Researcher: The target is a DUF5064 domain-containing protein, possibly just one domain of it: MFEPGHLNRKKQPGIPGVPDFDIDVYYDVRHDPKEGVLLHFRMTGQVNGRSFTDEFEMHRDTAFNFASRIAKAAVKQGLPVNASPIMRSHSEYDAMFADIRRKLEIRTGEPVNFDNLEKDGF

The starting design is a 66-residue minibinder: STERERRERLREFREIVENAAKVAKKRGIPLGYIVPPLALIGLAMAKSKREFDEMFDELEEVLDAN

A model of the two together, with the target as the first chain:
Amino acid sequence: MFEPGHLNRKKQPGIPGVPDFDIDVYYDVRHDPKEGVLLHFRMTGQVNGRSFTDEFEMHRDTAFNFASRIAKAAVKQGLPVNASPIMRSHSEYDAMFADIRRKLEIRTGEPVNFDNLEKDGF
Amino acid sequence: STERERRERLREFREIVENAAKVAKKRGIPLGYIVPPLALIGLAMAKSKREFDEMFDELEEVLDAN
């Protein structure tokens, strides 16, 4: 289930070997006087029945690279990039990343600020 | 969190990835299908962006070896 600022994902039927999980991701854009535009994540839920609540932040350019890394790894491991019926479970992840890009006002082709990547540990 | 706790979370995550990869290979399913849910699990377990990057490095390493 996706809505702007919130993604919920549960283990999908037919995805083998992945542990049971139910995870809520809440995200919003924050403006820090010293650090600039930040993406804040708060995650809560369970994995194999073990509950958690965690949060952290990343700079604008790091948030863009975060999404790209996941997509690239999936393709490298044989998952087609294009939209197909098999990719339907991906559509909510794509919706979240599109919402993040819109909230950060990142446009296709904008250069990455390497200083911010270093601050975030990329 | 402490360095010991961080290493334990990384070990736990790696075990999750290894098991998922083993099952997917046994069933003949491309490993790319398990990347997004495993990445979400890693994001959820991580206490910082740096720790998520370390977890994602583990994920890539395990999947590349299979």

How does it sit on the target?

Modeller: The structures and all changes in binding are predictions, not measurements. Binder helix 1 lies along the target loop from Pro16 to Pro19. Helix 2 meets a largely hydrophobic surface including target Phe21, Ile23, Ile70 and Tyr93. Helix 3 covers target Phe66 and forms salt bridges with target Arg69 and Lys76.

Researcher: Binder Pro36 touches target Tyr93, while binder Lys49 lies against target Phe56, Met58, Thr62 and Phe122 and hydrogen-bonds to the target's Asp120 backbone. Would you keep P36F/K49A or drop it?

Modeller: Keep it; predicted binding improves, making it the incumbent, the design that further edits build on. Phe36 reaches target Ile70, Ala71, His90, Tyr93 and Phe97, while Ala49 retains only target Phe56 and Met58. The ring probably fills an aromatic pocket, though the edits' contributions cannot be separated.

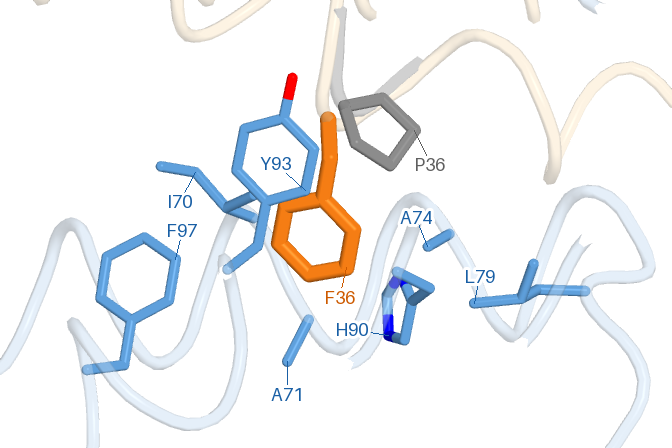
P36F near target Ile70, His90, Tyr93 and Phe97, with the old side chain gray, the new one orange and target residues blue. Here and below, any dashes link polar atoms that lie close in one sampled model; a bond that most other predictions lack is treated as absent in the text.

Researcher: Binder Asn19 hydrogen-bonds to the backbone of target Gly17, and Phe36 and Ala49 sit as you describe. Would N19E/F36D/A49K disrupt binding?

Modeller: Yes, severely in the prediction, and no reliable bound arrangement emerges. Burying aspartate's charge in that pocket is a plausible cause, but the other edits may contribute.

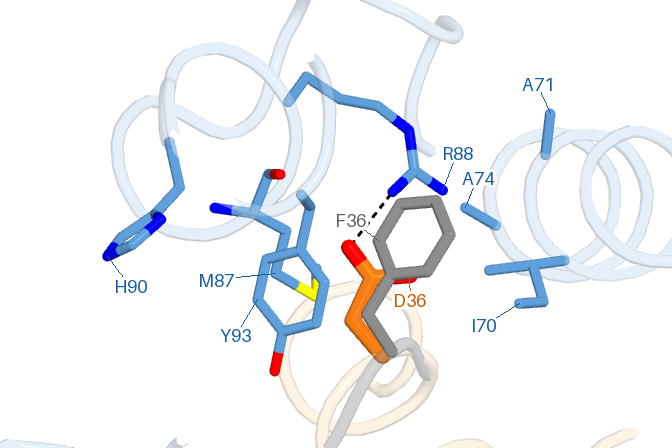
F36D with target Ile70, His90 and Tyr93.

Researcher: In helix 2, binder Ile41 nestles against target Pro19, Phe21 and Val47. Does I41H sacrifice binding strength?

Modeller: Yes, predicted strength falls sharply, and the binder cannot be placed with confidence. A polar ring probably suits these hydrophobic neighbours poorly.

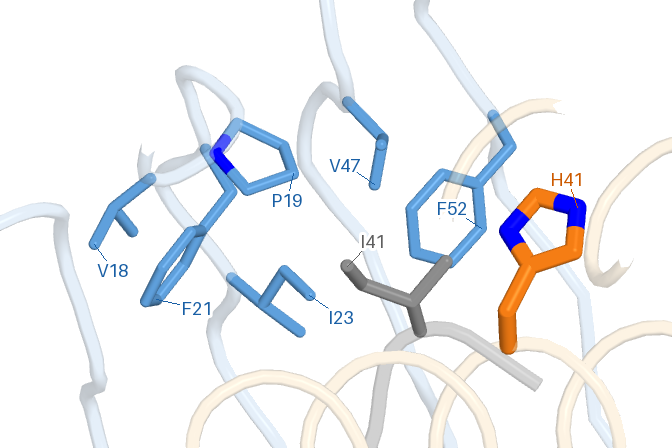
I41H with target Pro19, Phe21 and Val47.

Researcher: Binder Tyr33 rests on target Leu79 and Ile86. In the loop after helix 2, Lys47 pairs with target Asp54 and Ser48 grazes target Phe56. Would you keep Y33R/K47Y/S48V or drop it?

Modeller: Drop it; computed binding suffers badly. Removing the salt bridge or putting arginine on a hydrophobic patch could be responsible, but there is no dependable structure to tell us.

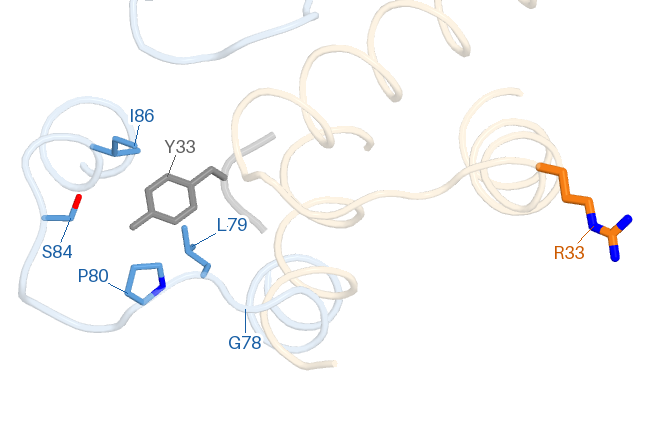
Y33R, laid onto the incumbent's pose, near target Leu79 and Ile86.

Researcher: Would F36L/K47W disrupt binding? It replaces the binder's ring in the pocket around target Tyr93 and the lysine paired with target Asp54.

Modeller: Yes, modelled binding is far weaker. Leu36 keeps target His90 and Tyr93 but loses Ile70, Ala71 and Phe97. Binder Trp47 offers target Asp54 a hydrogen bond in place of the salt bridge. Both an underfilled pocket and the lost charge pair may matter.

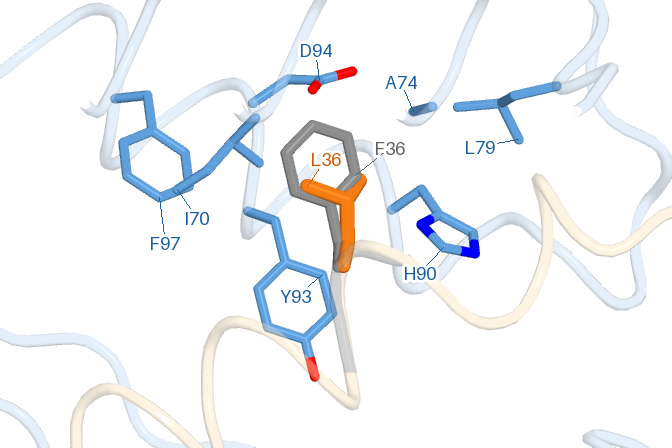
F36L with target Ile70, His90, Tyr93 and Phe97.

Researcher: Binder Leu40 touches target Arg9, Ile23 and Tyr93, binder Ile41 covers the patch around target Phe21, and binder Phe52 meets target Phe66. Does L40F/I41S/F52V sacrifice strength?

Modeller: Yes, a large loss is predicted. Phe40 adds target Leu7, Phe21 and Val25, and binder Val52 touches target Phe56 and Phe66, but Ser41 holds only target Val47. The added contacts may not repay the loss of isoleucine's packing, though no edit is isolated.

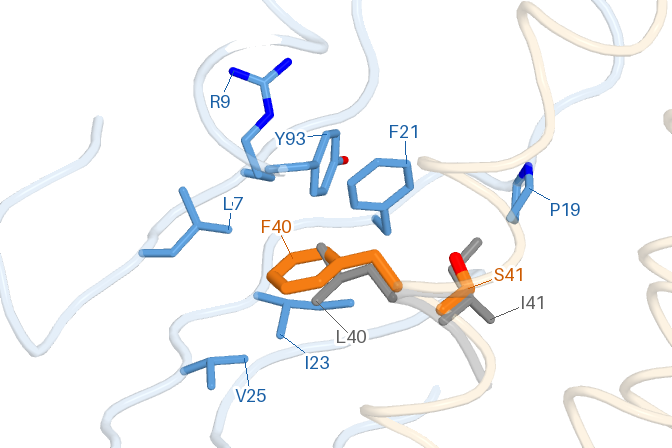
L40F/I41S with target Arg9, Pro19, Phe21 and Ile23.

Researcher: Binder Ser48 and Ala49 sit by target Phe56, with Ala49 also on target Met58. The binder's own Phe56 lies across target Arg69, Ile70 and Ala73. Keep S48Y/A49V/F56Y or drop it?

Modeller: Drop it; expected binding is much worse, and the binder's placement is uncertain. Each edit adds bulk, so crowding is one possible explanation.

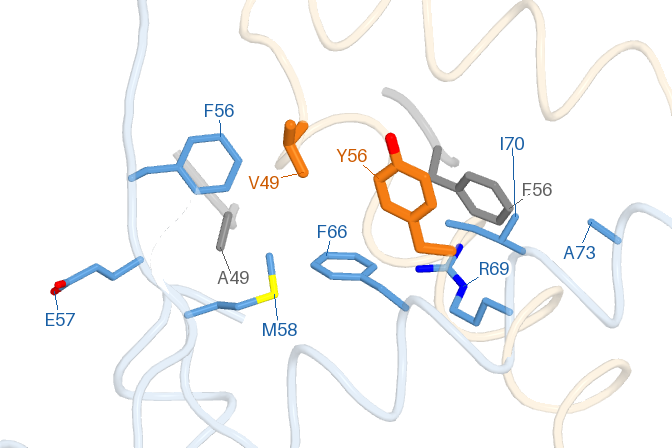
F56Y/A49V, laid onto the incumbent's pose, near target Met58, Arg69 and Ile70.

Researcher: Would Y33S disrupt binding? It removes the binder ring that rests on target Leu79 and Ile86.

Modeller: No, predicted binding looks undisturbed, and the incumbent stays. Ser33 only skims target Ile15, Leu79 and Ile86, suggesting that the tyrosine's packing contributes little.

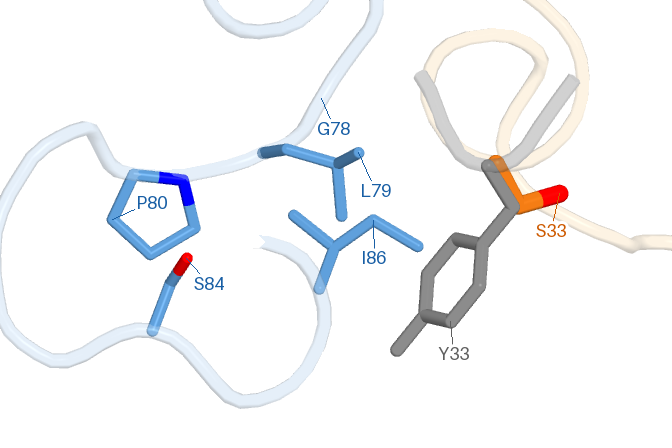
Y33S with target Leu79, Ser84 and Ile86.

Researcher: Binder Arg27 leans on target Pro16, Ile41 on the patch around target Phe21, and Lys47 on target Asp54. Does R27D/I41F/K47N sacrifice strength?

Modeller: Yes, computed strength drops steeply. Binder Phe41 adds target Val18 and Ile23, but Asp27 and Asn47 almost lose touch with the target, and the salt bridge goes. Those losses or an awkward fit of the larger ring could explain it.

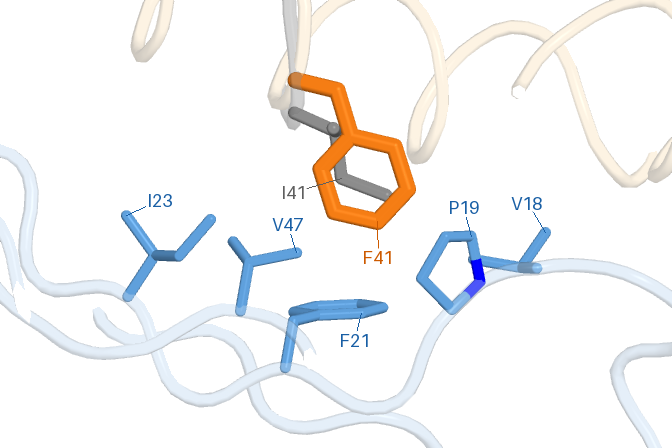
I41F with target Val18, Phe21, Ile23 and Val47.

Researcher: Binder Arg50, early in helix 3, has no lasting target contact. Would you keep R50P or drop it?

Modeller: Drop it; predicted binding suffers greatly, with no trustworthy bound structure. Proline restricts the backbone and lacks an amide hydrogen, so it may distort the start of the helix.

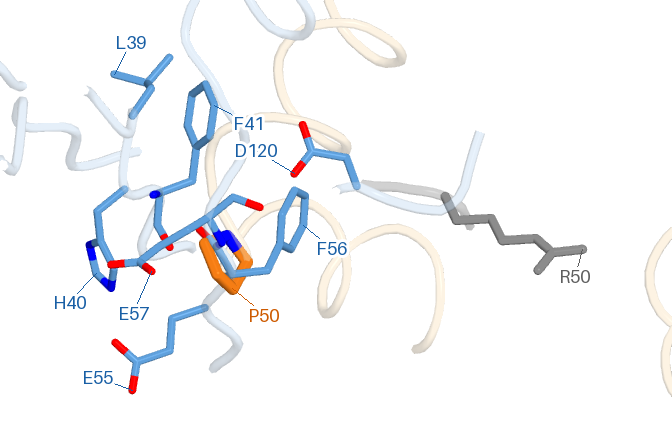
R50P, laid onto the incumbent's pose, near target Phe56, Glu57 and Asp120.

Researcher: Binder Leu38, in helix 2, just brushes target Val18. Would L38A disrupt binding?

Modeller: Yes, modelled binding weakens. Ala38 makes no persistent target contact, and binder Asp64 loses its hydrogen bond to target Gln77. Leucine's own contact hardly explains this; it may support the binder's fold.

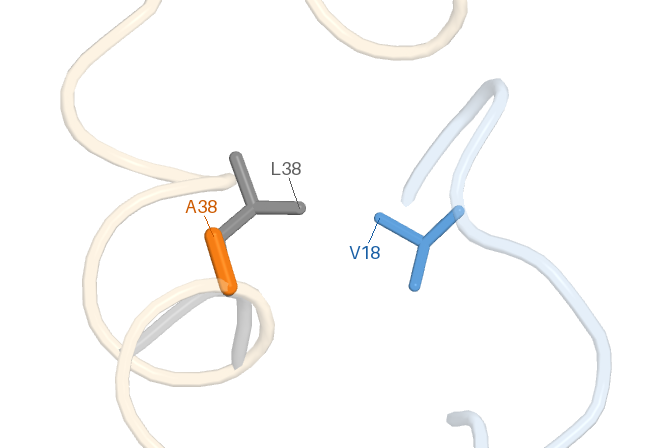
L38A with target Val18.

Researcher: Binder Leu31 touches target Gln77, and their backbones share a hydrogen bond. Does L31V sacrifice strength?

Modeller: No, predicted strength is preserved, with no gain to displace the incumbent. Val31 keeps both interactions, as seems reasonable for a bond made through the backbone.

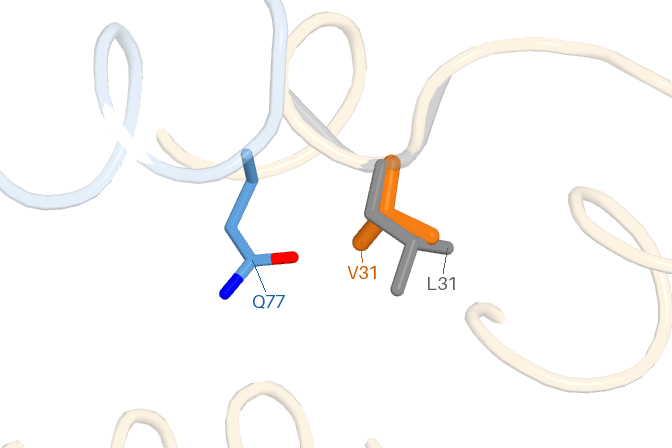
L31V with target Gln77.

Researcher: In helix 3, binder Asp53 touches target Phe66 and forms a salt bridge with target Arg69. Keep D53K or drop it?

Modeller: Keep it; computed binding improves, and this mutant becomes the incumbent. Lys53 gives up the bridge but lies against target Phe66, Gly121 and Phe122. Binder Ala49 now touches target Asp120, whose backbone bonds to that of binder Arg50. The longer, positive side chain probably suits the target's acidic tail, while binder Asp57 and Glu60 still pair with Arg69.

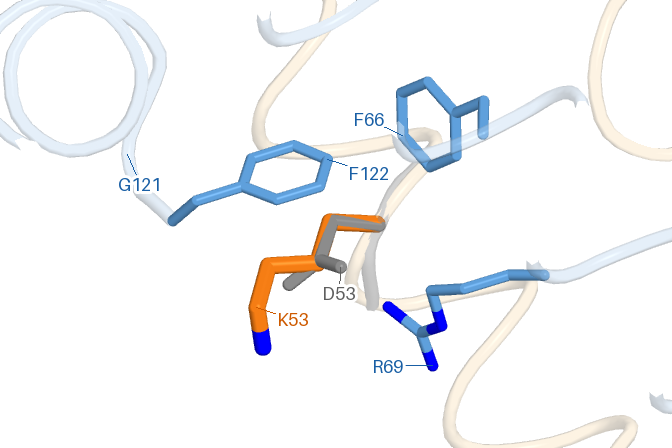
D53K with target Phe66, Arg69, Gly121 and Phe122.

Researcher: Binder Val23 covers target Pro16 and Gly17, binder Gly32 bonds to the backbone of target Gln77, and Ser48 grazes target Phe56. Would V23Q/G32Y/S48W disrupt binding?

Modeller: Yes, predicted binding is far poorer, and no convincing complex appears. Large rings may not fit where glycine and serine sit, though the cause is unresolved.

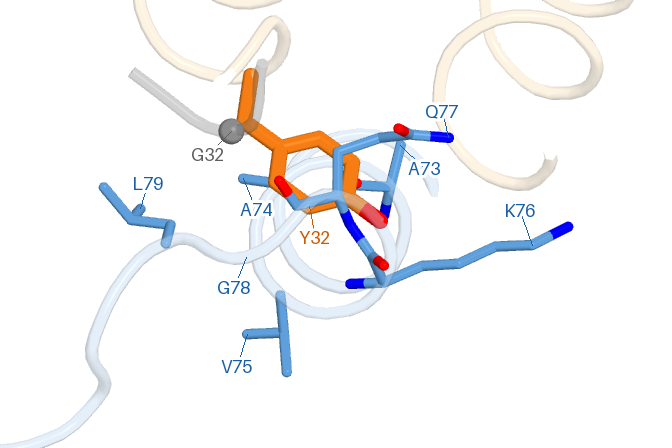
G32Y, laid onto the incumbent's pose, near target Ala74, Gln77 and Leu79.

Researcher: Binder Phe13 and Lys22, in helix 1, make no consistent target contact, while Val35 sits on target Ala73 and Ala74. Does F13Y/K22R/V35L sacrifice strength?

Modeller: No, modelled strength improves, and all three edits join the incumbent. Tyr13 and Arg22 stay off the interface, and Leu35 meets the same alanines, while binder Leu31 and Gly32 lose their backbone bonds to target Gln77. The contacts don't explain the gain; snugger packing or a steadier fold is possible.

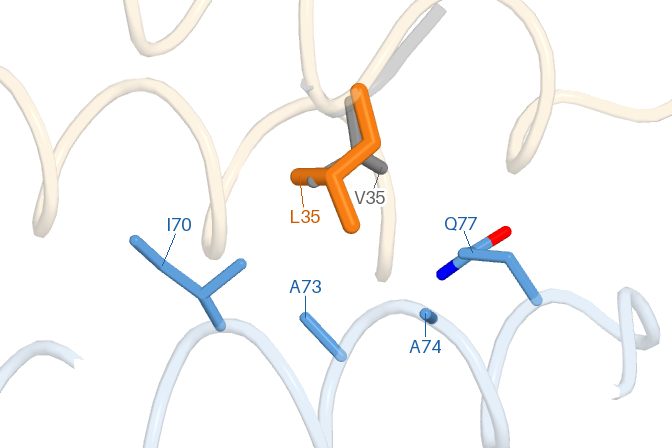
V35L with target Ala73, Ala74 and Gln77.

Researcher: Binder Ser48 lightly touches target Phe56, and Ala49 now rests on target Met58 and Asp120. Keep S48I/A49V or drop it?

Modeller: Drop it; expected binding suffers heavily, leaving no clear bound position. Both new side chains branch close to the backbone, which may strain the turn into helix 3.

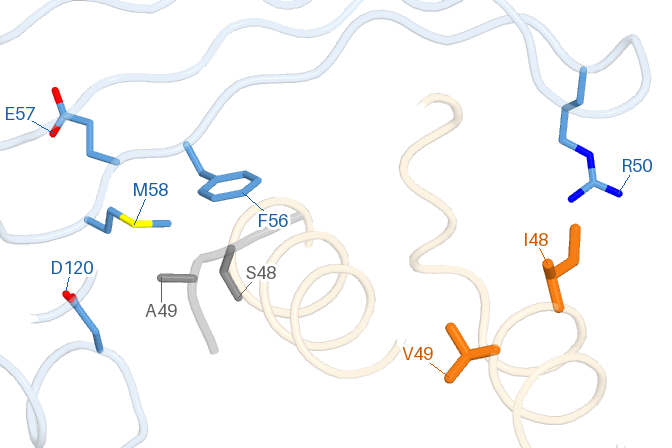
S48I/A49V, laid onto the incumbent's pose, near target Phe56, Met58 and Asp120.

Researcher: Binder Phe56 covers target Arg69 and Ile70, binder Asp57 pairs with that arginine, and binder Leu63 meets target Gln77. Would F56N/D57Q/L63F disrupt binding?

Modeller: Yes, the predicted disruption is large. Phe63 keeps target Gln77, but Asn56 scarcely reaches target Phe66, and Gln57 only brushes target Arg69. Losing aromatic packing and a salt bridge together is the likely cost.

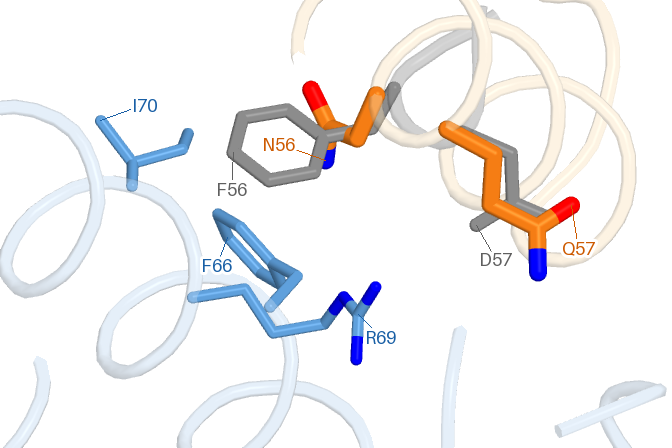
F56N/D57Q with target Phe66, Arg69 and Ile70.

Researcher: Binder Val23 lies on target Pro16 and Gly17. Does V23E sacrifice strength?

Modeller: No, computed strength is about the same, so the incumbent stands. Glu23 keeps both contacts, perhaps packing with its carbon stem while its charge faces water.

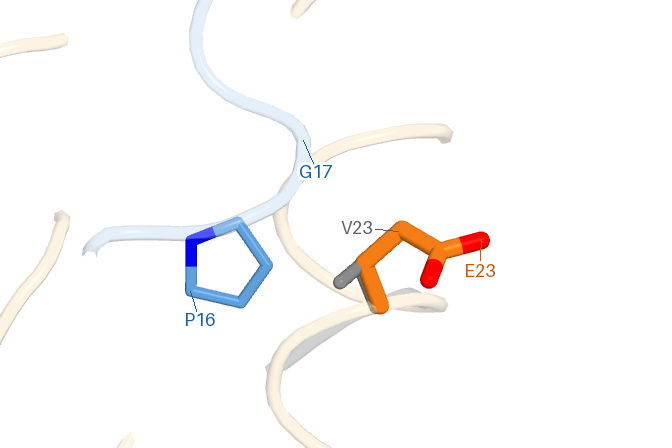
V23E with target Pro16 and Gly17.

Researcher: Binder Ala44 touches target Ile23 and Phe52, and binder Asp64 forms a salt bridge with target Lys76. Keep A44I/D64K or drop it?

Modeller: Either way; predicted binding hardly shifts, and the incumbent remains. Ile44 adds target Met43, Thr44 and Gly45, while binder Lys64 puts a like charge near target Lys76. Extra packing may offset repulsion, or both effects may be small.

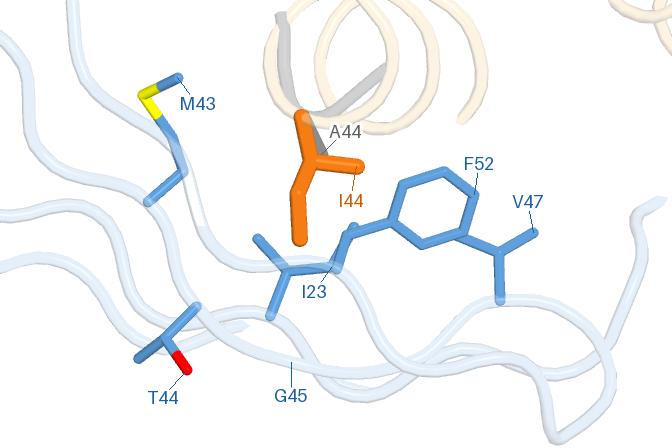
A44I with target Ile23, Met43 and Phe52.

Researcher: Which design is best overall?

Modeller: The one carrying F13Y/K22R/V35L/P36F/K49A/D53K, which has a confidently modelled interface and is predicted to bind far better than the start: STERERRERLREYREIVENAARVAKKRGIPLGYILFPLALIGLAMAKSAREFKEMFDELEEVLDAN

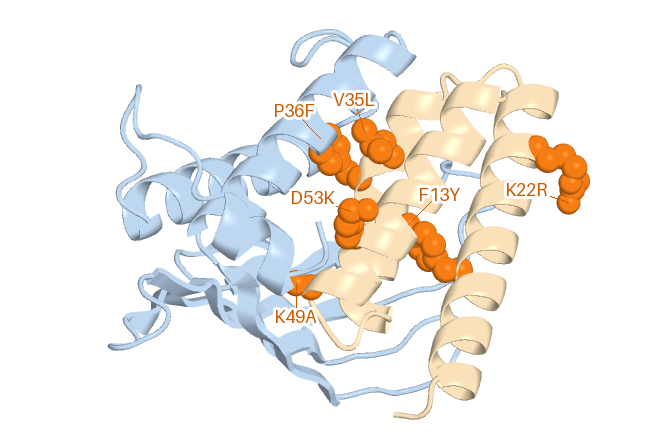
The whole final complex, with the target pale blue, the binder pale orange and side chains that differ from the start as orange spheres.

Researcher: What does this target want from a binder?

Modeller: The predictions favor a hydrophobic helix 2, with Phe36 in the pocket by target Tyr93 and Phe97, Ile41 against target Phe21 and Val47, and leucines at binder positions 35, 38, 40 and 43. On helix 3 they favor small Ala49, Lys53 reaching the target's tail, and aromatic binder Phe56 alongside acidic Asp57 and Glu60 at target Arg69. Between those helices, they favor Lys47 paired with target Asp54, followed by a small serine. Several of these preferences rest on combined edits or on contacts alone.

Binder positions 23, 31 and 33 look more forgiving, accepting glutamate, valine and serine respectively. The predictions argue against histidine at 41, proline at 50 and trimming Leu38 to alanine. Less directly, they discourage smaller or charged residues at 36, other replacements for Ile41, losing Lys47, stripping the ring and charge from 56 and 57, and crowding the turn at 48 and 49.